The target was a GntR family transcriptional regulator from Parasphaerochaeta coccoides, or possibly one domain of it.

Target sequence: MLRIFYKKDERQLYTSSGKKNLLTVNSLTNQTYDLIKEDILTGRICWNERLDIPQLSERFGVSRSPIIKAIEKLEHENLVVIIPNKGSFVVCPTEKDINEAYEIRVMVEETNCELAFQKNREKLIKELDDIEQEKKRNREKGWNYDYMLYYDRLFHNAIASCADNQQLYKIYTSVRCQTDLFMSKSSITRNESIPIEYSHDTILENLKKEDLSSVLRLMRVHLRQNFNDSILALNKYLAKTKDM

Starting nanobody, numbered sequentially along the chain: QVQLQESGGGLVQAGGSLRLSCAASERISSSYIMGWFRQGPGKEREFAAAISLSGGSTYYADSVKGRFTISRDNDKNTVYLQMNSLKPDDTAVYYCAARRDAGGFFIRDEQFYAYWGQGTQVTVSS

Backbone model:
Amino acid sequence: MLRIFYKKDERQLYTSSGKKNLLTVNSLTNQTYDLIKEDILTGRICWNERLDIPQLSERFGVSRSPIIKAIEKLEHENLVVIIPNKGSFVVCPTEKDINEAYEIRVMVEETNCELAFQKNREKLIKELDDIEQEKKRNREKGWNYDYMLYYDRLFHNAIASCADNQQLYKIYTSVRCQTDLFMSKSSITRNESIPIEYSHDTILENLKKEDLSSVLRLMRVHLRQNFNDSILALNKYLAKTKDM
Amino acid sequence: QVQLQESGGGLVQAGGSLRLSCAASERISSSYIMGWFRQGPGKEREFAAAISLSGGSTYYADSVKGRFTISRDNDKNTVYLQMNSLKPDDTAVYYCAARRDAGGFFIRDEQFYAYWGQGTQVTVSS
């Protein structure tokens, strides 16, 4: 069940019109957080780019308070760095950051595959098949980077969910968030072709064959390609900023 | 089979209120984010509101913030849109829609909503 990768705030479950001021502030902060995070992870706000609070306030139709709170949440997730008296900036990774994050992501994703295969094999295969069928249908309606990112998250999150280990899920979501940031400046943009990465279908085919060894190998290849794209994007970014 | 069914549309005077309901199958109600889109005369369909699976996060278009409230009752497999302070510009066919739970990511993008109701007409007279 995909909802297990989203933590509930039990204090928000009873929010009614009777607690109007508290609910309004929390809801605006959550919406603002989601919108800024989407912009960061899709590359609409780039590495080292300053978060322009007046512009965001105008664009989202909210005051400064929910924006500031949203930025603090993004900083805690290592997507933004807050520099006192200078502003808030999207994190730009080093090559070391990318290498270390993908070392962790490979280990976590392989373990997710193993546990999901052991504990929830039938459920996993059904959920991934449903996701891939929806992806195929939705591709006919439009294709862009947002499409690719959405379905990639659904695929990997389903595996992590079926691993049925909440502590592992927390580690997975943390490292996933970082590697998504690193991919945001790859050769893939919202206007470029879909990446040559077609391995989701192949991973699913091997899950259906109950061939865990091939699943693990294909996952490693998939993640290595993402790593290489992130490094290439970083090198291109550094080359451009050097010429400036 | 019908997976989403809207009800509660009708004619209402400006300044009035109306409550829309969307009955969902148990599968959709238990696993999907639910939302409302609307299409006014001669306009493109647009996002109005969405609510997370838990009900803890709600999302609104700027044009309806403060006037509309989305809620869900998972025991009844139903999502509600309470519409207050209605204006003639709110006249539209209102569609219930559902998508897979990826949190608030692309919440306003209709291309990711996989299931849609037939729509219910809301008309606001001056």
């Amino acid at each position: 069940m995909l909802r297990i990768f989203y933590k509930k705030d039990e204090r928000q479950l009873y929010t009614s019109s009777g607690k109007k001021n508290l609910l309004t502030v929390n809801s605006l902060t959550n919406q603002t957080y989601d919108l800024i995070k989407e912009d960061i992870l899709t590359g609409r706000i780039c590495w080292n780019e300053r978060l322009d609070i007046p512009q965001l306030s105008e664009r989202f139709g909210v005051s400064r308070s929910p924006i500031i709170k949203a930025i603090e949440k993004l900083e805690h997730e290592n997507l933004v760095v807050i520099i006192p008296n200078k502003g808030s900036f999207v994190v730009c990774p080093t090559e070391k950051d990318i290498n270390e994050a993908y070392e962790i992501r490979v280990m976590v994703e392989e373990t997710n595959c193993e546990l999901a295969f052991q504990k929830n094999r039938e459920k996993l295969i059904k959920e991934l098949d449903d996701i891939e069928q929806e992806k195929k249908r939705n591709r006919e309606k439009g294709w862009n980077y947002d499409y690719m990112l959405y379905y990639d998250r659904l695929f990997h999150n389903a595996i992590a969910s079926c691993a049925d280990n909440q502590q592992l899920y927390k580690i997975y979501t943390s490292v996933r968030c970082q590697t998504d940031l690193f991919m945001s400046k790859s050769s893939i943009t919202r206007n470029e072709s879909i990446p040559i990465e077609y391995s989701h279908d192949t991973i699913l085919e091997n899950l259906k064959k109950e061939d865990l060894s091939s699943v693990l190998r294909l996952m490693r290849v998939h993640l290595r390609q993402n790593f290489n794209d992130s490094i290439l994007a970083l090198n291109k970014y550094l080359a451009k900023t050097k010429d400036m | 089979q019908v997976q989403l069914q809207e009800s509660g549309g009708g004619l209402v005077q400006a300044g009035g209120s109306l409550r829309l309901s969307c009955a969902a199958s148990e599968r959709i109600s238990s696993s999907y984010i639910m939302g409302w889109f609307r299409q006014g005369p001669g306009k493109e369909r647009e996002f109005a509101a969405a609510i997370s699976l838990s009900g803890g996060s709600t999302y609104y278009a700027d044009s309806v913030k403060g006037r509309f409230t989305i809620s869900r009752d998972n025991d009844k497999n139903t999502v509600y849109l309470q519409m207050n302070s209605l204006k003639p510009d709110d006249t539209a066919v209102y569609y219930c829609a559902a998508r897979r739970d990826a949190g608030g990511f692309f919440i306003r993008d209709e291309q990711f909503y996989a299931y849609w109701g037939q729509g219910t007409q809301v008309t606001v007279s001056s």

Every structure and outcome described here was computed, and none reflects a measured affinity.

The first variant, Q111M in the nanobody's CDR3, was predicted to diminish binding. The glutamine had made a backbone hydrogen bond with the target's N138, whereas methionine lay against target residues K141 and Y147. The new packing apparently did not repay the lost bond, so the starting design remained the parent, the design on which each new variant was built.

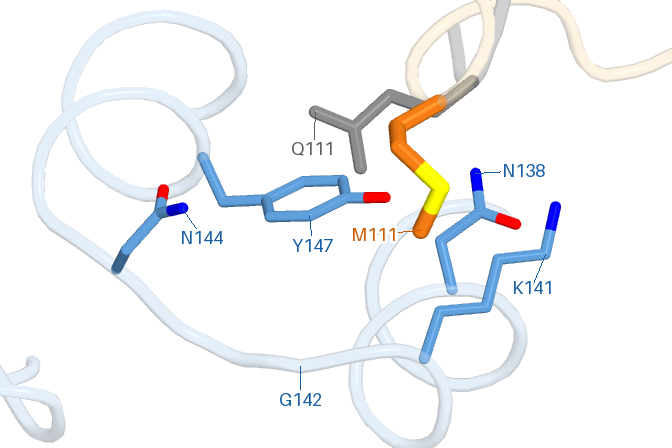
Q111M near the target's N138, K141 and Y147, with the old side chain gray, the new one orange and target residues blue. Here and below, any dashes link polar atoms that lie close in one sampled model; the text goes by what most predictions agree on, which may be fewer bonds.

F105Y, also in CDR3, was predicted to diminish binding. Phenylalanine had nestled among the target's E38, L41, L149 and R153, but tyrosine kept only R153. A site lined by leucines and the carbon stems of charged side chains may have had little room for an added hydroxyl. Elsewhere, the binder's T58 and Y60 lost their hydrogen bonds to the target's S27 and Q31. The mutation was dropped.

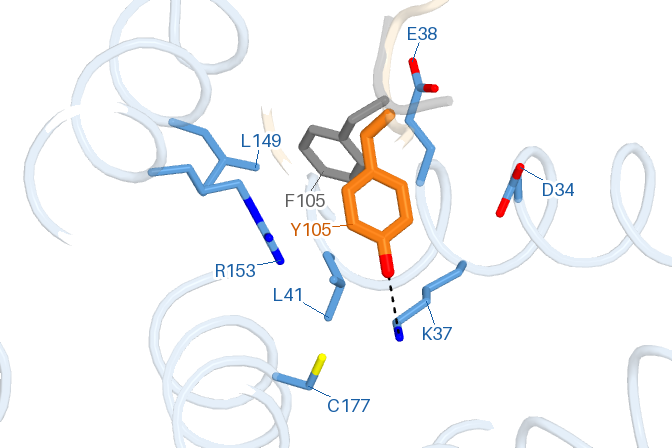
F105Y among the target's E38, L41, L149 and R153.

At the next CDR3 position, F106W left predicted binding about the same. Phenylalanine had made a backbone hydrogen bond to the target's E38 and rested against E38, T42, D146, L149 and Y150. Tryptophan preserved most of this, trading D146 for R153, although the binder's T58, Y59 and Y60 lost hydrogen bonds. The site seemed to tolerate a larger aromatic ring without rewarding it, and the parent kept F106.

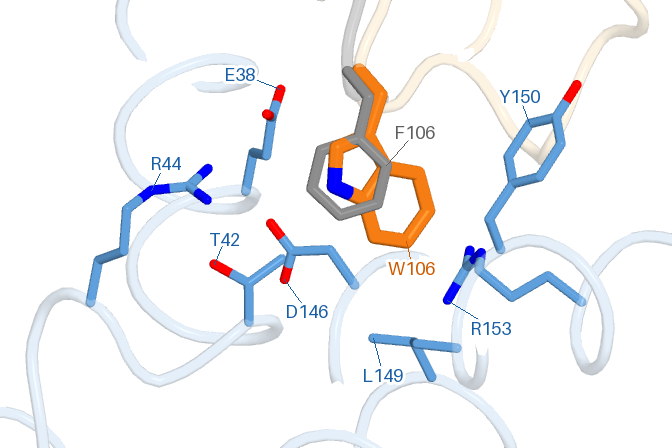
F106W with the target's E38, T42, D146, L149, Y150 and R153.

With histidine there instead, F106H, binding was predicted to diminish. The backbone bond to the target's E38 survived and a hydrogen bond to D146 appeared, but the packing against E38, T42, L149 and Y150 vanished. The nanobody shifted, and its F105 left the target's L41 while picking up some of the vacated surface. A broad hydrophobic side chain was probably worth more here than a new polar bond. The parent was unchanged.

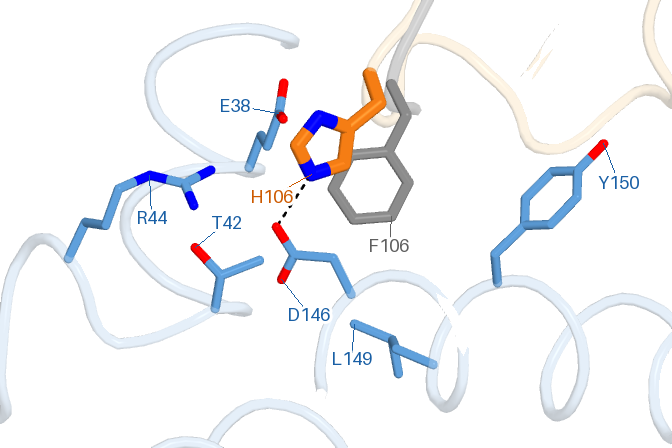
F106H beside the target's E38, T42, D146, L149 and Y150.

The next variant combined F105N and F106Y and was predicted to diminish binding. Asparagine 105 left the site around the target's L41 and L149 for D34 and L35, while tyrosine 106 lost the backbone bond and touched only E38. The repositioned nanobody gained a salt bridge from its R27 to the target's D130, but its T58 and Y59 lost hydrogen bonds. Making both residues more polar plausibly dislodged this part of the loop, though their separate effects could not be told apart. Neither mutation was kept.

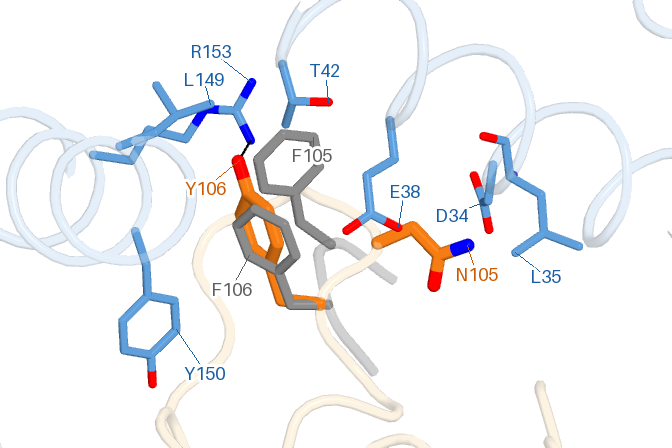
F105N and F106Y with the target's D34, L35, E38, L149 and Y150.

T58E in CDR2, together with D109L in CDR3, was predicted to boost binding. Threonine 58 had hydrogen-bonded to the target's S27, while glutamate only grazed Q31. Aspartate 109 had sat near the target's D146, acid against acid, and leucine removed that charge without making a lasting contact of its own. As the nanobody resettled, its A102, Q111 and F112 gained packing against the target's L154, Y147 and D146, respectively, while its Y59 and Y60 lost their hydrogen bonds. Relief of charge repulsion was a reasonable explanation, but neither mutation was tested alone. This variant became the parent.

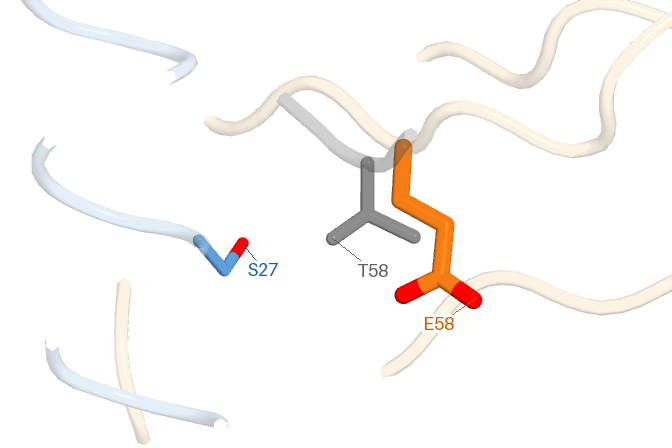
T58E near the target's S27.

On that new parent, the CDR3 mutation R99W was predicted to diminish binding sharply. Arginine had lain against the target's Y150. With tryptophan, the complex could not be modelled reliably, so there were no new contacts to interpret. A rigid, bulky ring might have crowded the site or disturbed the loop, but that was conjecture. R99 stayed.

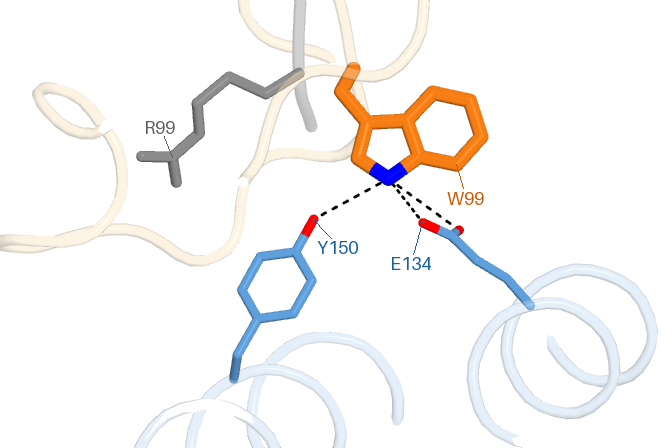
R99W near the target's E134 and Y150.

Adding a hydroxyl near the end of CDR3, with F112Y, was predicted to diminish binding. Phenylalanine had contacted the target's D146, Y147 and Y150, and tyrosine held on to the aromatic residues but lost D146. The binder's Y59 and Y60 recovered their hydrogen bonds, without rescuing the variant. This patch appeared to suit a wholly nonpolar ring better, and the mutation was set aside.

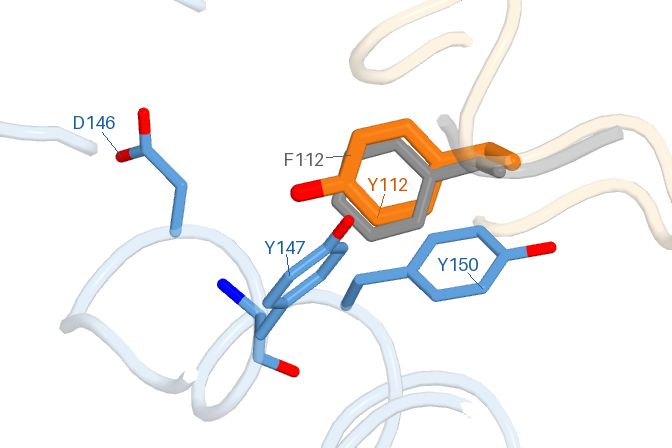
F112Y against the target's D146, Y147 and Y150.

When the same ring was removed altogether, in F112Q, binding was predicted to diminish greatly. No trustworthy binding arrangement emerged. Glutamine is flexible and polar, and presumably could not replace a flat hydrophobic face against the target's Y147 and Y150. Together with the tyrosine variant, this suggested that position 112 needed an aromatic ring, preferably without a polar group. The parent retained F112.

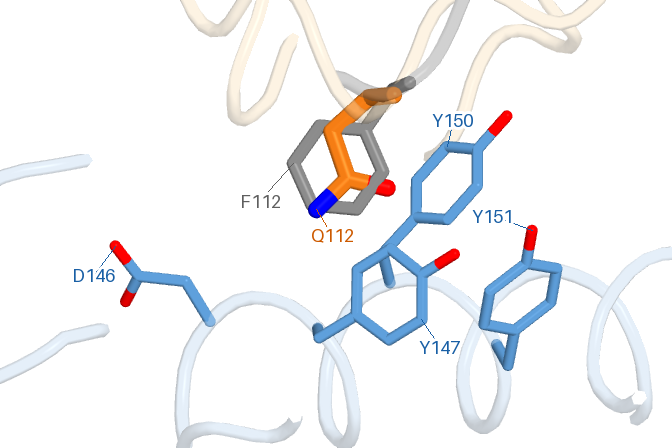
F112Q with the target's D146, Y147, Y150 and Y151.

R108Q, in CDR3, made no appreciable difference to predicted binding. Arginine and glutamine each merely brushed the target's L35. The nanobody moved, so that its Y59 and Y60 regained hydrogen bonds to the target's D34 and Q31 while its F112 lost contact with D146. The positive charge at 108 seemed to contribute little, and with nothing gained overall the parent stood.

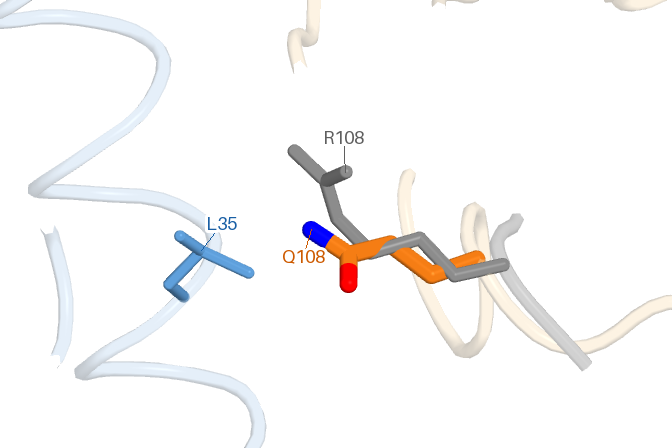
R108Q beside the target's L35.

For the CDR3 pair R100L and G104S, binding was predicted to diminish steeply. Arginine 100 had formed salt bridges with the target's E127 and E134, packed against I131 and L154, and made a backbone hydrogen bond with Y150. Leucine preserved the packing and the backbone bond but could not pair with the acids. Glycine 104 had only skimmed the target's E38, whereas serine touched and hydrogen-bonded to D34, and the nanobody shifted. The missing salt bridges were a likely cause, but replacing a flexible glycine could also have strained the loop. Both mutations were discarded.

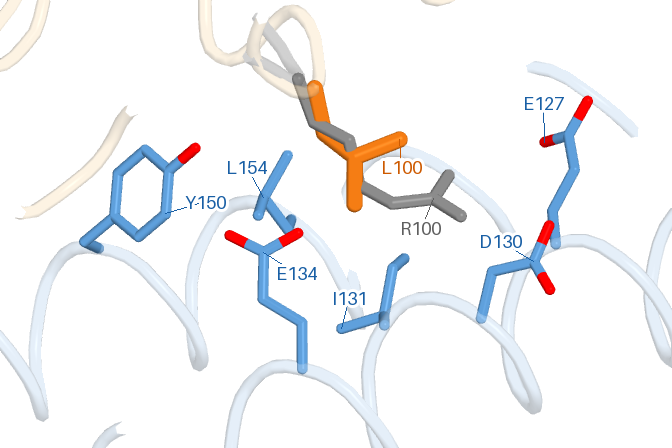
R100L among the target's E127, D130, I131, E134, Y150 and L154.

Back at position 106, F106Q was predicted to diminish binding. Like histidine, glutamine kept the backbone bond to the target's E38 and added a hydrogen bond to D146, while giving up phenylalanine's packing against T42 and Y150. Again the nanobody moved and its F105 slid from the target's L41 toward D146 and Y150, and this time the binder's R99 lost Y150 too. The repeated pattern suggested that a large hydrophobic ring at 106 also helped keep its neighbor seated. F106 remained.

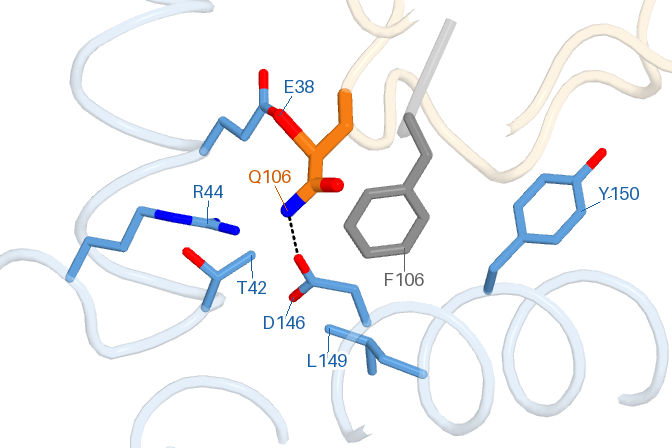
F106Q with the target's E38, T42, D146, L149 and Y150.

In CDR2, Y59H was predicted to boost binding. The parent's tyrosine had made only glancing contact with the target's D34. Histidine hydrogen-bonded to that aspartate and settled against Q31, D34 and L35 on the same helix. Around it, the binder's S57 gained a hydrogen bond to D34, and framework residues Y60 and K65 gained bonds involving the target's Q31 and the backbone of G61, respectively. The smaller ring, with a nitrogen able to donate to an acid, probably let this whole edge of the nanobody sit more snugly. The variant became the parent.

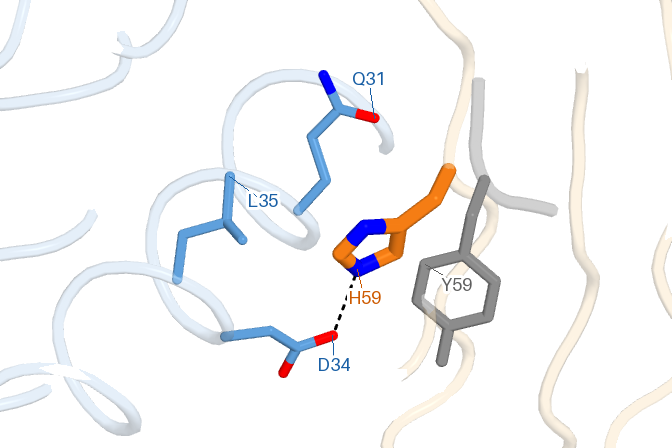
Y59H against the target's Q31, D34 and L35.

With H59 in place, the CDR3 mutation F105L was predicted to boost binding. Leucine kept phenylalanine's contacts with the target's E38, L41, L149 and R153 but no longer reached K37, and the binder's A102 lost contact with the target's L154. The contacts alone did not explain the gain. One reading, consistent with the tyrosine and asparagine variants, was that the site preferred a compact, fully nonpolar side chain. L105 was carried into the new parent.

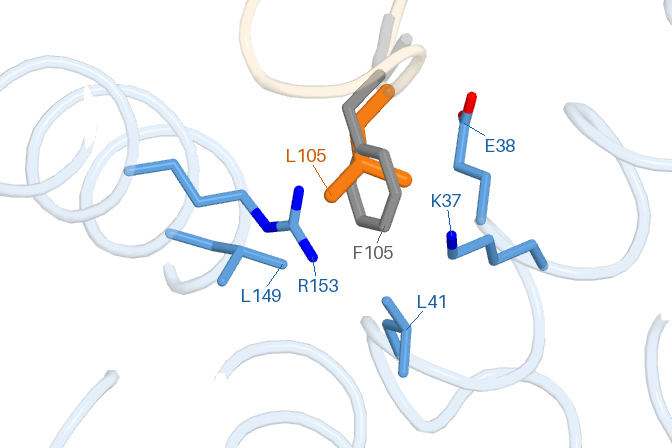
F105L among the target's K37, E38, L41, L149 and R153.

Restoring tyrosine in CDR2, with H59Y, was predicted to diminish binding. Tyrosine still hydrogen-bonded to the target's D34 but lacked histidine's packing against Q31, D34 and L35. The hydrogen bonds from the binder's S57 and K65 disappeared, and its L105 lost contact with the target's L41. Histidine had now outperformed tyrosine with either phenylalanine or leucine at 105, suggesting that the ring's fit mattered beyond its bond to D34. H59 was retained.

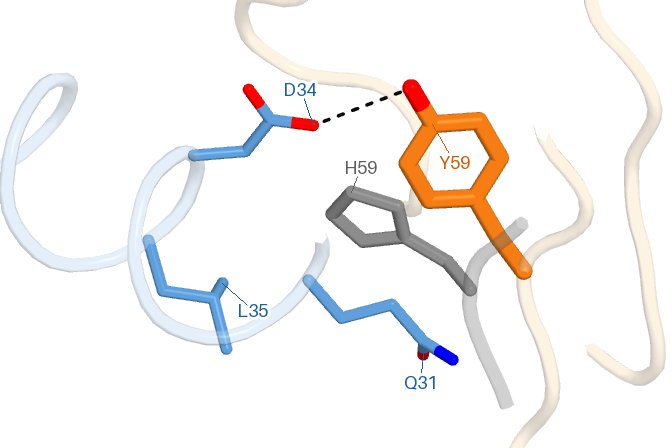
H59Y beside the target's Q31, D34 and L35.

The best design overall carried T58E, Y59H, F105L and D109L. Its interface was modelled with confidence, and it was predicted to bind far better than the starting nanobody.

Final sequence: QVQLQESGGGLVQAGGSLRLSCAASERISSSYIMGWFRQGPGKEREFAAAISLSGGSEHYADSVKGRFTISRDNDKNTVYLQMNSLKPDDTAVYYCAARRDAGGLFIRLEQFYAYWGQGTQVTVSS

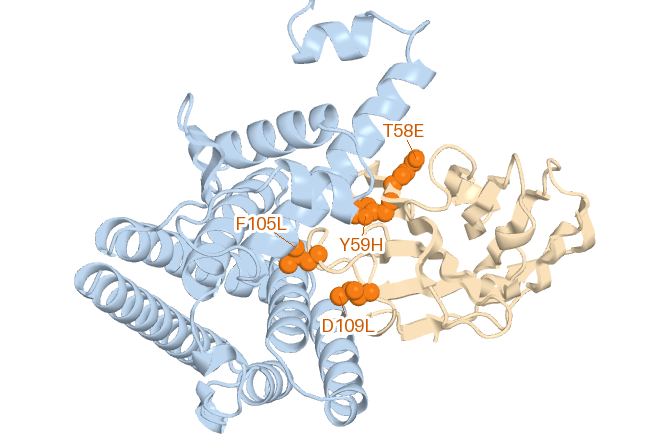
The final complex, with the target pale blue, the nanobody pale orange and the side chains that differ from the start shown as orange spheres.

Against this largely helical surface, the predictions favored a hydrophobic CDR3 core with polar contacts around it. That meant leucine at binder position 105 against the target's L41 and L149, phenylalanine or tryptophan at 106 against E38, T42 and Y150, and phenylalanine at 112 against Y147 and Y150. They favored keeping the binder's R99 on the target's Y150, and R100 beside the acidic cluster of E127, D130 and E134, although R100 was only ever changed together with G104. At the CDR2 edge, they favored histidine at 59, supported by S57, Y60 and K65, to engage the target around Q31, D34 and G61. Binder position 108 tolerated glutamine as well as arginine.

The predictions disfavored polar replacements at binder positions 105, 106 and 112, even those that offered a new hydrogen bond, along with tryptophan at 99 and methionine at 111. More tentatively, since D109L came paired with T58E, they favored keeping negative charge away from the target's D146.